# Fitting an antibody to a bacterial ThiS family protein

A loop glycine, which has no side chain to shield its backbone, lies among charged and aromatic neighbours at this site on a bacterial ThiS family protein. The binder is an antibody Fv.

Target: MAHLHFTQQLARYLDVPTVDVDAPRLRAALDAAFAQQPRLRGYVLDEQGALRPNVVIFIDGVRCRERRVLDDALRPDSQVYILQALSGG

Starting design: VH: QVQLVQSGAEVKKPGASVKVSCKAFGYDFDDLGIHWVRQAPGQGLEWVGWIFPVLDITKYAQKFQGRVTMTRDTSISTAYMELSRLRSDDTAVYYCARNSPNPDSRAFDVWGQGTMVTVSS VL: DIQMTQSPSSVSASVGDRVTIACRASQDLRSYLNWYQQRPGKAPQLLIYAADNLESGVPSRFSGSGSGTDFTLTINSLQPEDFATYYCQQAYSYPPTFGGGTKLEIK

Modelled complex:
């Protein structure tokens, strides 16, 4: 299963900051995580389904640059880090 | 130009600790993970662990769990690996290597020059 | 952990020869297999990623093939600078693991 780690500001919306999902692509993995924690969706995605400007995703040690389709491939044990940077400090 | 530059060779006694540095040049240090891989003399390559510099998040190979600590200082684009309770079979060249930015590869595209750590009585 | 087996462990060949090195995984990697060259006294260098993609700056005499559990590195028209040890590395699951290496000696 891919391991989605919600860190920084996002972590405070979860009882456990990690969500494990069986999904082949980033968007499907995020949708599976949002099905478990529906309130997270609005903090991660905008109304058009793109990543919000202050959200950064790393997959297996590499920063994701594509922000709209989110079709990045995942491996069975991919380590995915989703973070929302603090604004204002 | 992209490169990783490591600290110099170390000679240690059993039971001591060693801390190896790896300074990154030519790219945004926060964008890519740093892995540590070692190679005992005449032997193959062995993954030690990795760190995500932006988040200071680490993952270690099981055999090193409890003896290795990976850290970083993002202000100087430098990763560190510290190995404690050294044994003679820890004698190896220790490499840092970065994740390739190519999303299709999950490869290590840039390696440091290596740091020889010799553990002897 | 995924075990990686390389063969042969060493090979001697002449300049101009074609050399083939095999790598076998203990489970299906799909195409997530990388190849590295390590010249004596140097750090490894990435040659091939994702089974058959040539890393930028690597000579076209190197090629990779295979999927699943069986992978091959081929060097056409061997050159003196190709004297090195070659490693495969699975990039399918953690921890990443390497083959035992194949030492290529130029006669």
């Amino acid at each position: 299963m891919a391991h989605l780690h919600f860190t920084q500001q996002l972590a405070r919306y979860l009882d456990v900051p990690t969500v494990d999902v069986d999904a082949p692509r980033l968007r499907a993995a995020l949708d599976a995580a949002f099905a478990q924690q529906p309130r997270l969706r609005g903090y991660v995605l905008d109304e058009q389904g793109a990543l919000r400007p202050n959200v950064v995703i790393f997959i297996d040690g590499v920063r994701c640059r594509e922000r709209r389709v989110l079709d990045d491939a995942l491996r069975p044990d991919s380590q995915v880090y989703i973070l929302q940077a603090l604004s204002g400090g | 130009q992209v490169q990783l530059v490591q600290s110099g060779a170390e000679v240690k006694k059993p039971g001591a600790s060693v801390k190896v540095s790896c300074k990154a040049f030519g790219y945004d240090f926060d964008d890519l993970g740093i892995h540590w891989v070692r190679q005992a003399p005449g032997q193959g390559l062995e993954w030690v662990g990795w760190i995500f510099p932006v988040l200071d998040i680490t993952k270690y190979a099981q055999k090193f769990q409890g003896r290795v600590t990976m850290t970083r200082d993002t202000s100087i684009s430098t990763a560190y690996m510290e190995l404690s309770r050294l044994r003679s079979d820890d004698t190896a060249v220790y490499y840092c290597a970065r994740n390739s930015p190519n999303p299709d590869s999950r490869a290590f595209d840039v390696w440091g020059q290596g740091t020889m750590v010799t553990v002897s009585s | 952990d995924i075990q990686m087996t390389q063969s042969p462990s060493s090979v001697s060949a002449s300049v101009g020869d074609r050399v083939t090195i095999a790598c076998r995984a203990s489970q299906d990697l799909r195409s997530y297999l990388n190849w590295y060259q390590q010249r004596p006294g140097k750090a490894p260098q990435l040659l091939i990623y994702a089974a058959d993609n040539l890393e930028s700056g690597v000579p076209s005499r190197f090629s990779g093939s295979g999927s699943g559990t069986d992978f091959t590195l081929t060097i056409n028209s061997l050159q003196p600078e190709d004297f090195a040890t070659y490693y495969c590395q699975q990039a399918y699951s953690y921890p990443p693991t390497f083959g035992g290496g194949t030492k290529l000696e130029i006669k």

Every structure here, and every gain, loss or lack of effect, is estimated by computation rather than measured. Numbering runs sequentially along each chain, not by an antibody scheme. Binder residues are marked VH or VL, and unmarked residues are the target's.

At the start, VH Gly33 and VH Asp31 form backbone hydrogen bonds with Gly61 and Arg63, respectively. The second VH loop covers Phe58, Tyr81 and Leu83, while the third VH loop and VL meet Asp60 and Arg75. Each mutant is built from the running best and compared with it, and only helpful mutants are carried forward.

## Mutant 1

What follows from changing VH arginine 106 to tyrosine?

Prediction: The mutation is predicted to be harmless. Like arginine, tyrosine rests against Asp60 and Arg75 and hydrogen bonds to the Ala73 backbone. The salt bridge to Asp60 goes, as does the hydrogen bond from VL Tyr94 to Asp60. Removing a positive charge beside Arg75 may compensate.

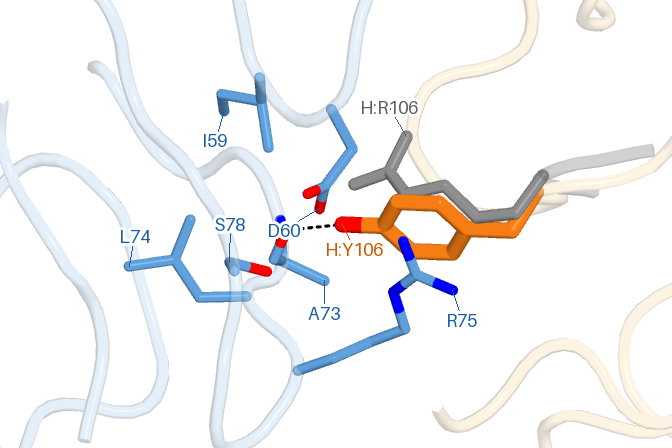
VH arginine 106 (gray) to tyrosine (orange), with target residues including Asp60, Ala73 and Arg75 in blue. These views use one predicted model apiece and draw its polar contacts as dashes; the text goes by what most predictions agree on, which may be fewer bonds.

## Mutant 2

How does VH asparagine 99 to proline fare alongside VL serine 93 to threonine?

Prediction: The pair is predicted to be neutral. Proline keeps asparagine's contact with Val62 but leaves Gly61, while threonine settles against Asp77, which serine only grazed. Small packing gains and losses elsewhere appear to balance these changes.

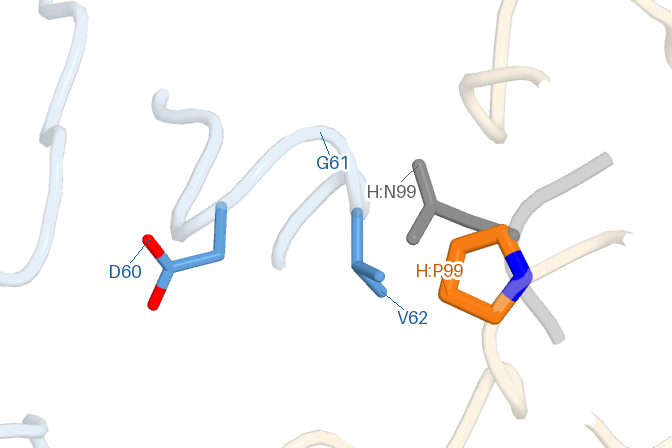
VH asparagine 99 to proline, beside Asp60, Gly61 and Val62.

## Mutant 3

What does VH serine 105 to asparagine do?

Prediction: It is predicted to be harmless, with no real gain. Either side chain only brushes Arg75. Nearby, VH Pro103 reaches Val62 and VH Arg106 hydrogen bonds to Ser78, to little apparent effect.

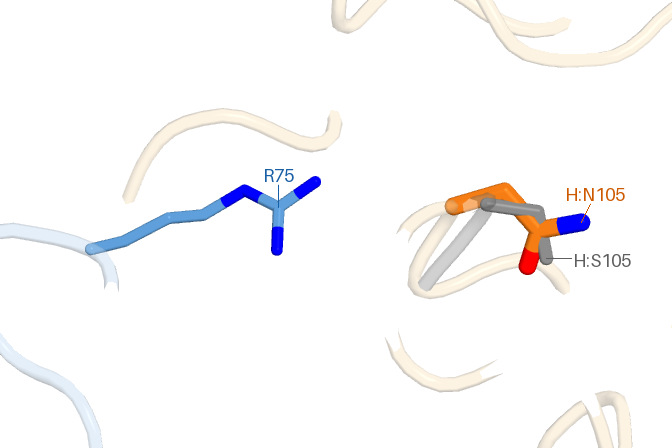
VH serine 105 to asparagine, near Arg75.

## Mutant 4

What is the effect of VH glycine 33 to histidine?

Prediction: This mutation is predicted to be harmful. Histidine still hydrogen bonds to the Gly61 backbone and adds packing against Asp60 and Gly61. However, VH Asp31 loses its backbone bond to Arg63 and its salt bridge to Arg65, and VH Leu32 leaves Val62. The added bulk probably displaces the loop.

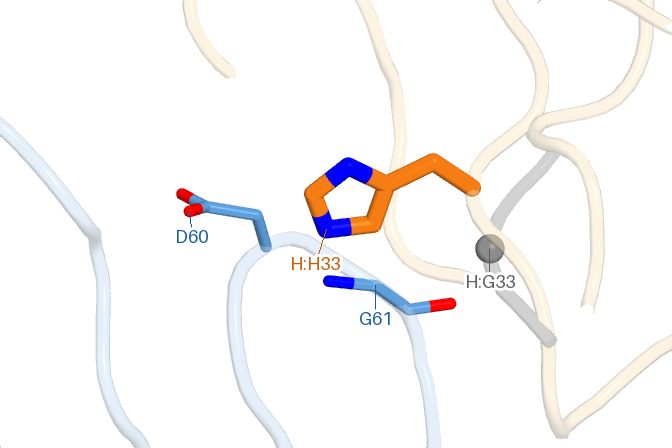
VH glycine 33 to histidine, beside Asp60 and Gly61.

## Mutant 5

What comes of VH aspartate 31 to glutamine with VH asparagine 99 to leucine?

Prediction: Together they are predicted to be harmful. Glutamine lies against Phe58, giving up aspartate's backbone bond to Arg63 and its salt bridges to Arg63 and Arg65. Leucine preserves the contacts with Gly61 and Val62, but VH Arg106 loses its salt bridge to Asp60. Lost charge pairing is a plausible cause, though neither mutation is tested alone.

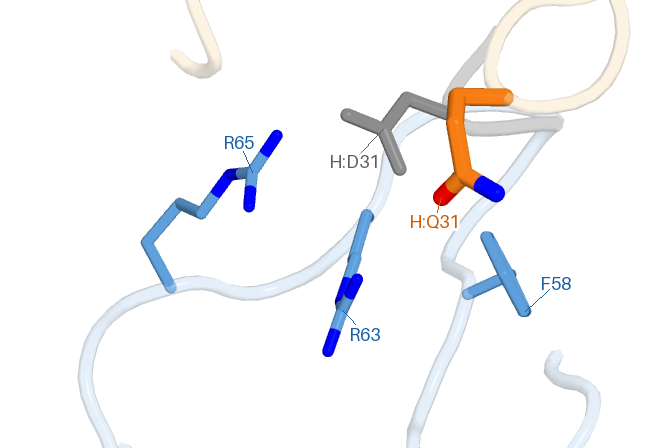
VH aspartate 31 to glutamine, with Phe58, Arg63 and Arg65.

## Mutant 6

How does the design respond to VH aspartate 30 to leucine and VL tyrosine 94 to serine?

Prediction: The combination is predicted to be helpful and becomes the running best. VH position 30 only skims Phe58, before and after. VL Tyr94 touched Gln79 and hydrogen bonded to Asp60 and, through its backbone, Asp77, whereas serine makes no lasting contact. These contacts do not explain the gain.

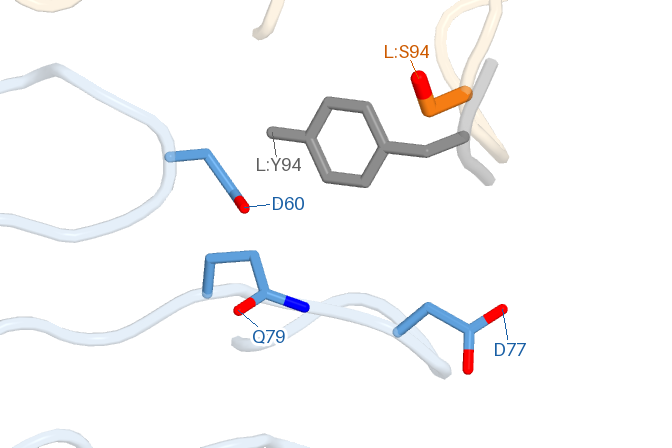
VL tyrosine 94 to serine, with Asp60, Asp77 and Gln79.

## Mutant 7

What happens on changing VH aspartate 104 to serine?

Prediction: The change is predicted to be neutral, so aspartate stays. Neither residue holds a contact with the target in this setting, which fits the result.

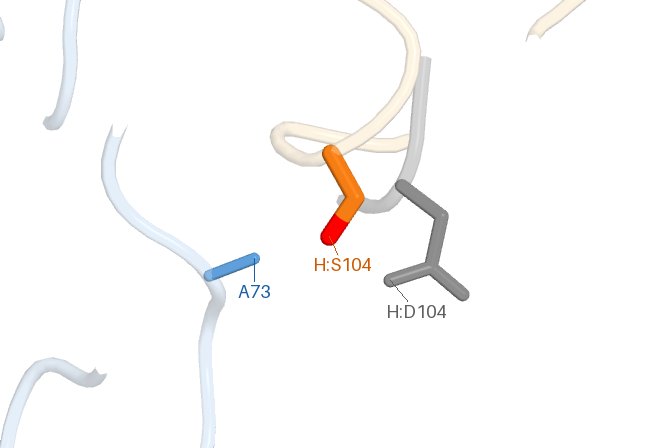
VH aspartate 104 to serine, near Ala73.

## Mutant 8

How does VH aspartate 31 to isoleucine fare?

Prediction: It is predicted to be very harmful, and the antibody can no longer be placed reliably on the target. Aspartate paired with Arg63 and Arg65, which a hydrophobic side chain cannot do. Because this mutation stands alone, it suggests that the negative charge helps anchor the interface.

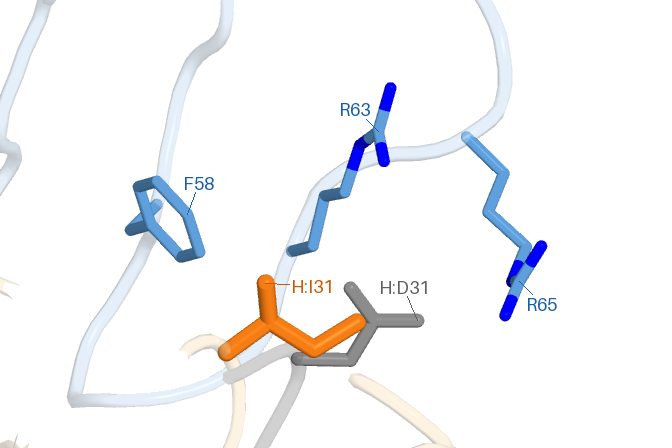
VH aspartate 31 to isoleucine, with Phe58, Arg63 and Arg65.

## Mutant 9

What results from VH aspartate 31 to phenylalanine plus VH proline 103 to glutamate?

Prediction: This mutant is predicted to be severely harmful, with no trustworthy model of the complex. Phenylalanine cannot replace the salt bridges to Arg63 and Arg65. Glutamate brings a negative charge where proline grazed the acidic Asp72, so either mutation could contribute.

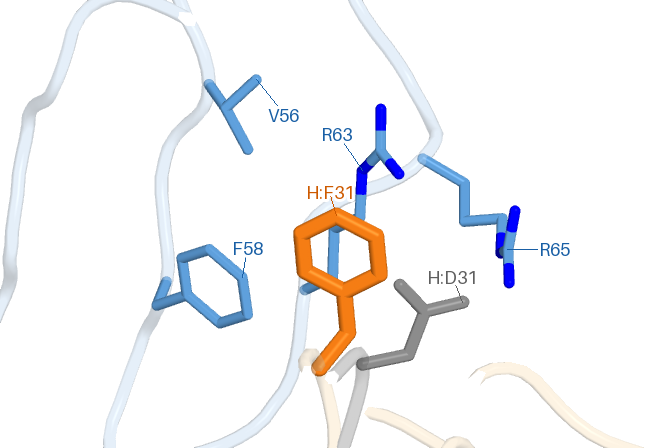
VH aspartate 31 to phenylalanine, laid onto the earlier design's pose, with Val56, Phe58, Arg63 and Arg65.

## Mutant 10

What do VH valine 54 to tryptophan and VL tyrosine 32 to valine do together?

Prediction: They are predicted to be very harmful. At VH position 54, tryptophan keeps the Phe58 contact and adds Val56 and Leu83. At VL position 32, valine still touches Arg75. The contacts alone do not account for the loss, which might reflect crowding by tryptophan or removal of the ring beside Arg75.

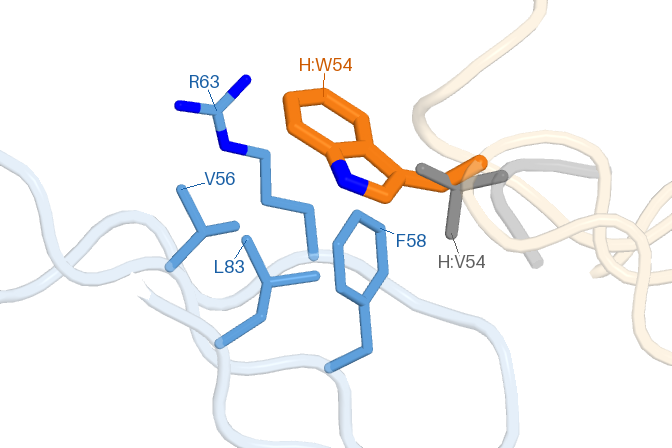
VH valine 54 to tryptophan, with Val56, Phe58, Arg63 and Leu83.

## Mutant 11

What follows from VH aspartate 31 to serine and VH leucine 55 to lysine?

Prediction: The pair is predicted to be strongly harmful, leaving the antibody's placement uncertain. Serine lacks the charge that matched Arg63 and Arg65, and lysine puts a charge where leucine covered Tyr81 and Leu83. Both are plausible mismatches whose effects cannot be separated here.

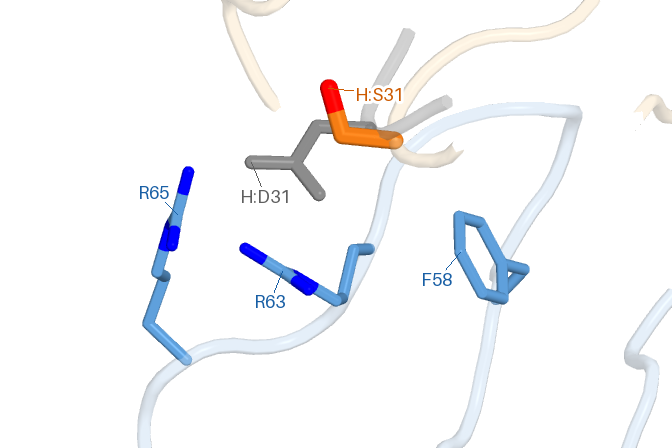
VH aspartate 31 to serine, with Phe58, Arg63 and Arg65.

## Mutant 12

What is the effect of VL tyrosine 32 to tryptophan?

Prediction: Tryptophan is predicted to be helpful and joins the running best. It keeps tyrosine's contact with Arg75 and also reaches Ala73. Aromatic faces pair well with arginine's flat, positive end, and the larger ring probably covers this target loop more fully.

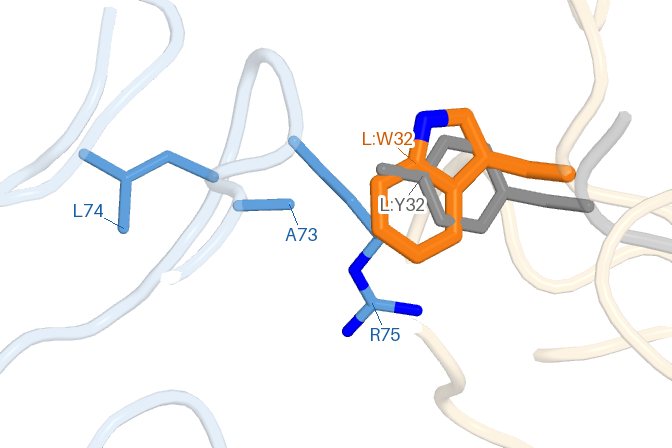
VL tyrosine 32 to tryptophan, beside Ala73, Leu74 and Arg75.

## Mutant 13

How does VH aspartate 104 to serine fare with VH arginine 106 to glutamine?

Prediction: The pair is predicted to be helpful, and both mutations enter the running best. Serine hydrogen bonds to the Ala73 backbone, where aspartate had no stable contact. Glutamine gives up the Asp60 salt bridge but stays against Arg75 without a repelling charge. VH Pro103 now nestles against Ile59, Val62 and Asp72, while a backbone bond from VL Ser94 to Asp77, which comes and goes between models, is lost.

Removing the charges may let the loop sit closer. The serine alone was neutral in an earlier design, so the gain could come from glutamine or from the combination.

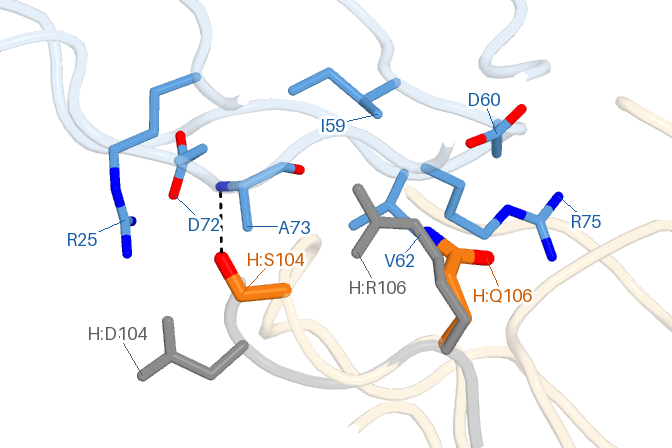
VH arginine 106 to glutamine and VH aspartate 104 to serine, with Ile59, Asp60, Val62, Asp72, Ala73 and Arg75.

## Mutant 14

What comes of VH aspartate 28 to leucine with VH serine 100 to lysine?

Prediction: The pair is predicted to be harmless and is not kept. VH position 28 stays off the target, and VH position 100 still only brushes Val62. A new contact between VH Pro101 and Arg65 brings no evident benefit.

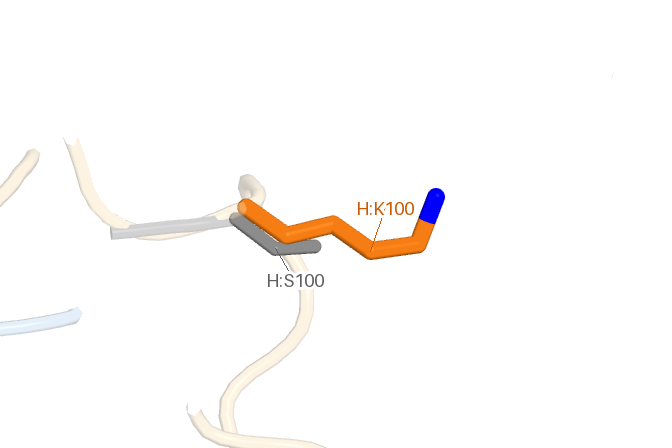
VH serine 100 to lysine, with no target residue close enough to draw.

## Mutant 15

What results from VH asparagine 99 to arginine and VL tryptophan 32 to leucine?

Prediction: Together they are predicted to be very harmful. Arginine keeps the Val62 contact and adds a hydrogen bond to the Asp60 backbone. Leucine touches only Arg75, where tryptophan by now spanned Ala73, Leu74 and Arg75. VH Pro103 also leaves Ile59, Val62 and Asp72. Whichever mutation is responsible, the lost packing seems to outweigh the new hydrogen bonds, including those from the VL backbone to Arg75 and Asp77.

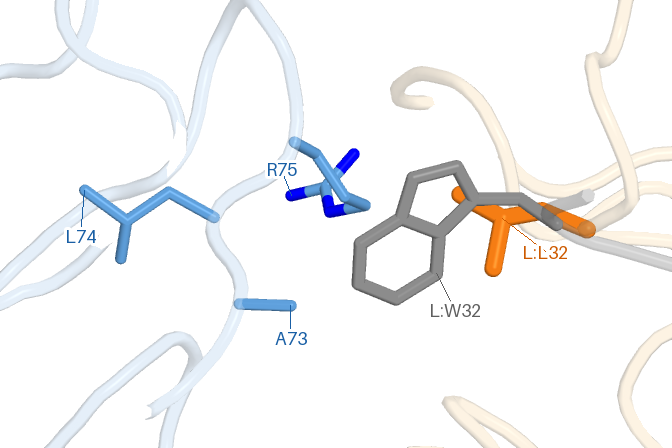
VL tryptophan 32 to leucine, beside Ala73, Leu74 and Arg75.

## What the target wants

The overall best is mutant 13, which carries VH Leu30, VH Ser104, VH Gln106, VL Trp32 and VL Ser94. It is predicted to be far better than the start, with a confidently modelled interface.

Final design: VH: QVQLVQSGAEVKKPGASVKVSCKAFGYDFLDLGIHWVRQAPGQGLEWVGWIFPVLDITKYAQKFQGRVTMTRDTSISTAYMELSRLRSDDTAVYYCARNSPNPSSQAFDVWGQGTMVTVSS VL: DIQMTQSPSSVSASVGDRVTIACRASQDLRSWLNWYQQRPGKAPQLLIYAADNLESGVPSRFSGSGSGTDFTLTINSLQPEDFATYYCQQAYSSPPTFGGGTKLEIK

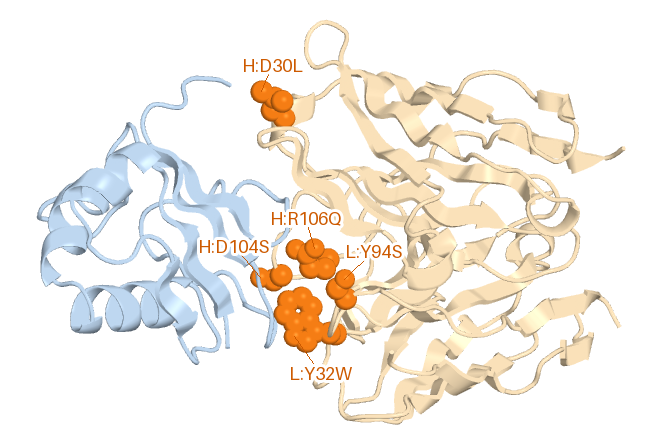
The final complex, with the target pale blue, the binder pale orange and side chains that differ from the start as orange spheres.

The predictions favor aspartate at VH position 31, meeting Arg63 through both charge and backbone. Every mutant that replaces it fares worse. They also favor glycine at VH position 33, where the backbone approaches Gly61. Aromatic and aliphatic residues at VH positions 50, 52, 54, 55 and 57 cover Phe58, Gly61 and Tyr81, although none is tested alone.

Around Arg75, the predictions favor a broad aromatic ring at VL position 32. They also favor the neutral, polar pair of VH Ser104 and VH Gln106, with VH Pro103 tucked against Ile59 and Val62. The salt bridge to Asp60 appears dispensable.

They argue against losing the acid at VH position 31 or adding bulk at VH position 33. Less certainly, since the evidence comes from paired mutations, they argue against smaller aliphatic residues at VL position 32.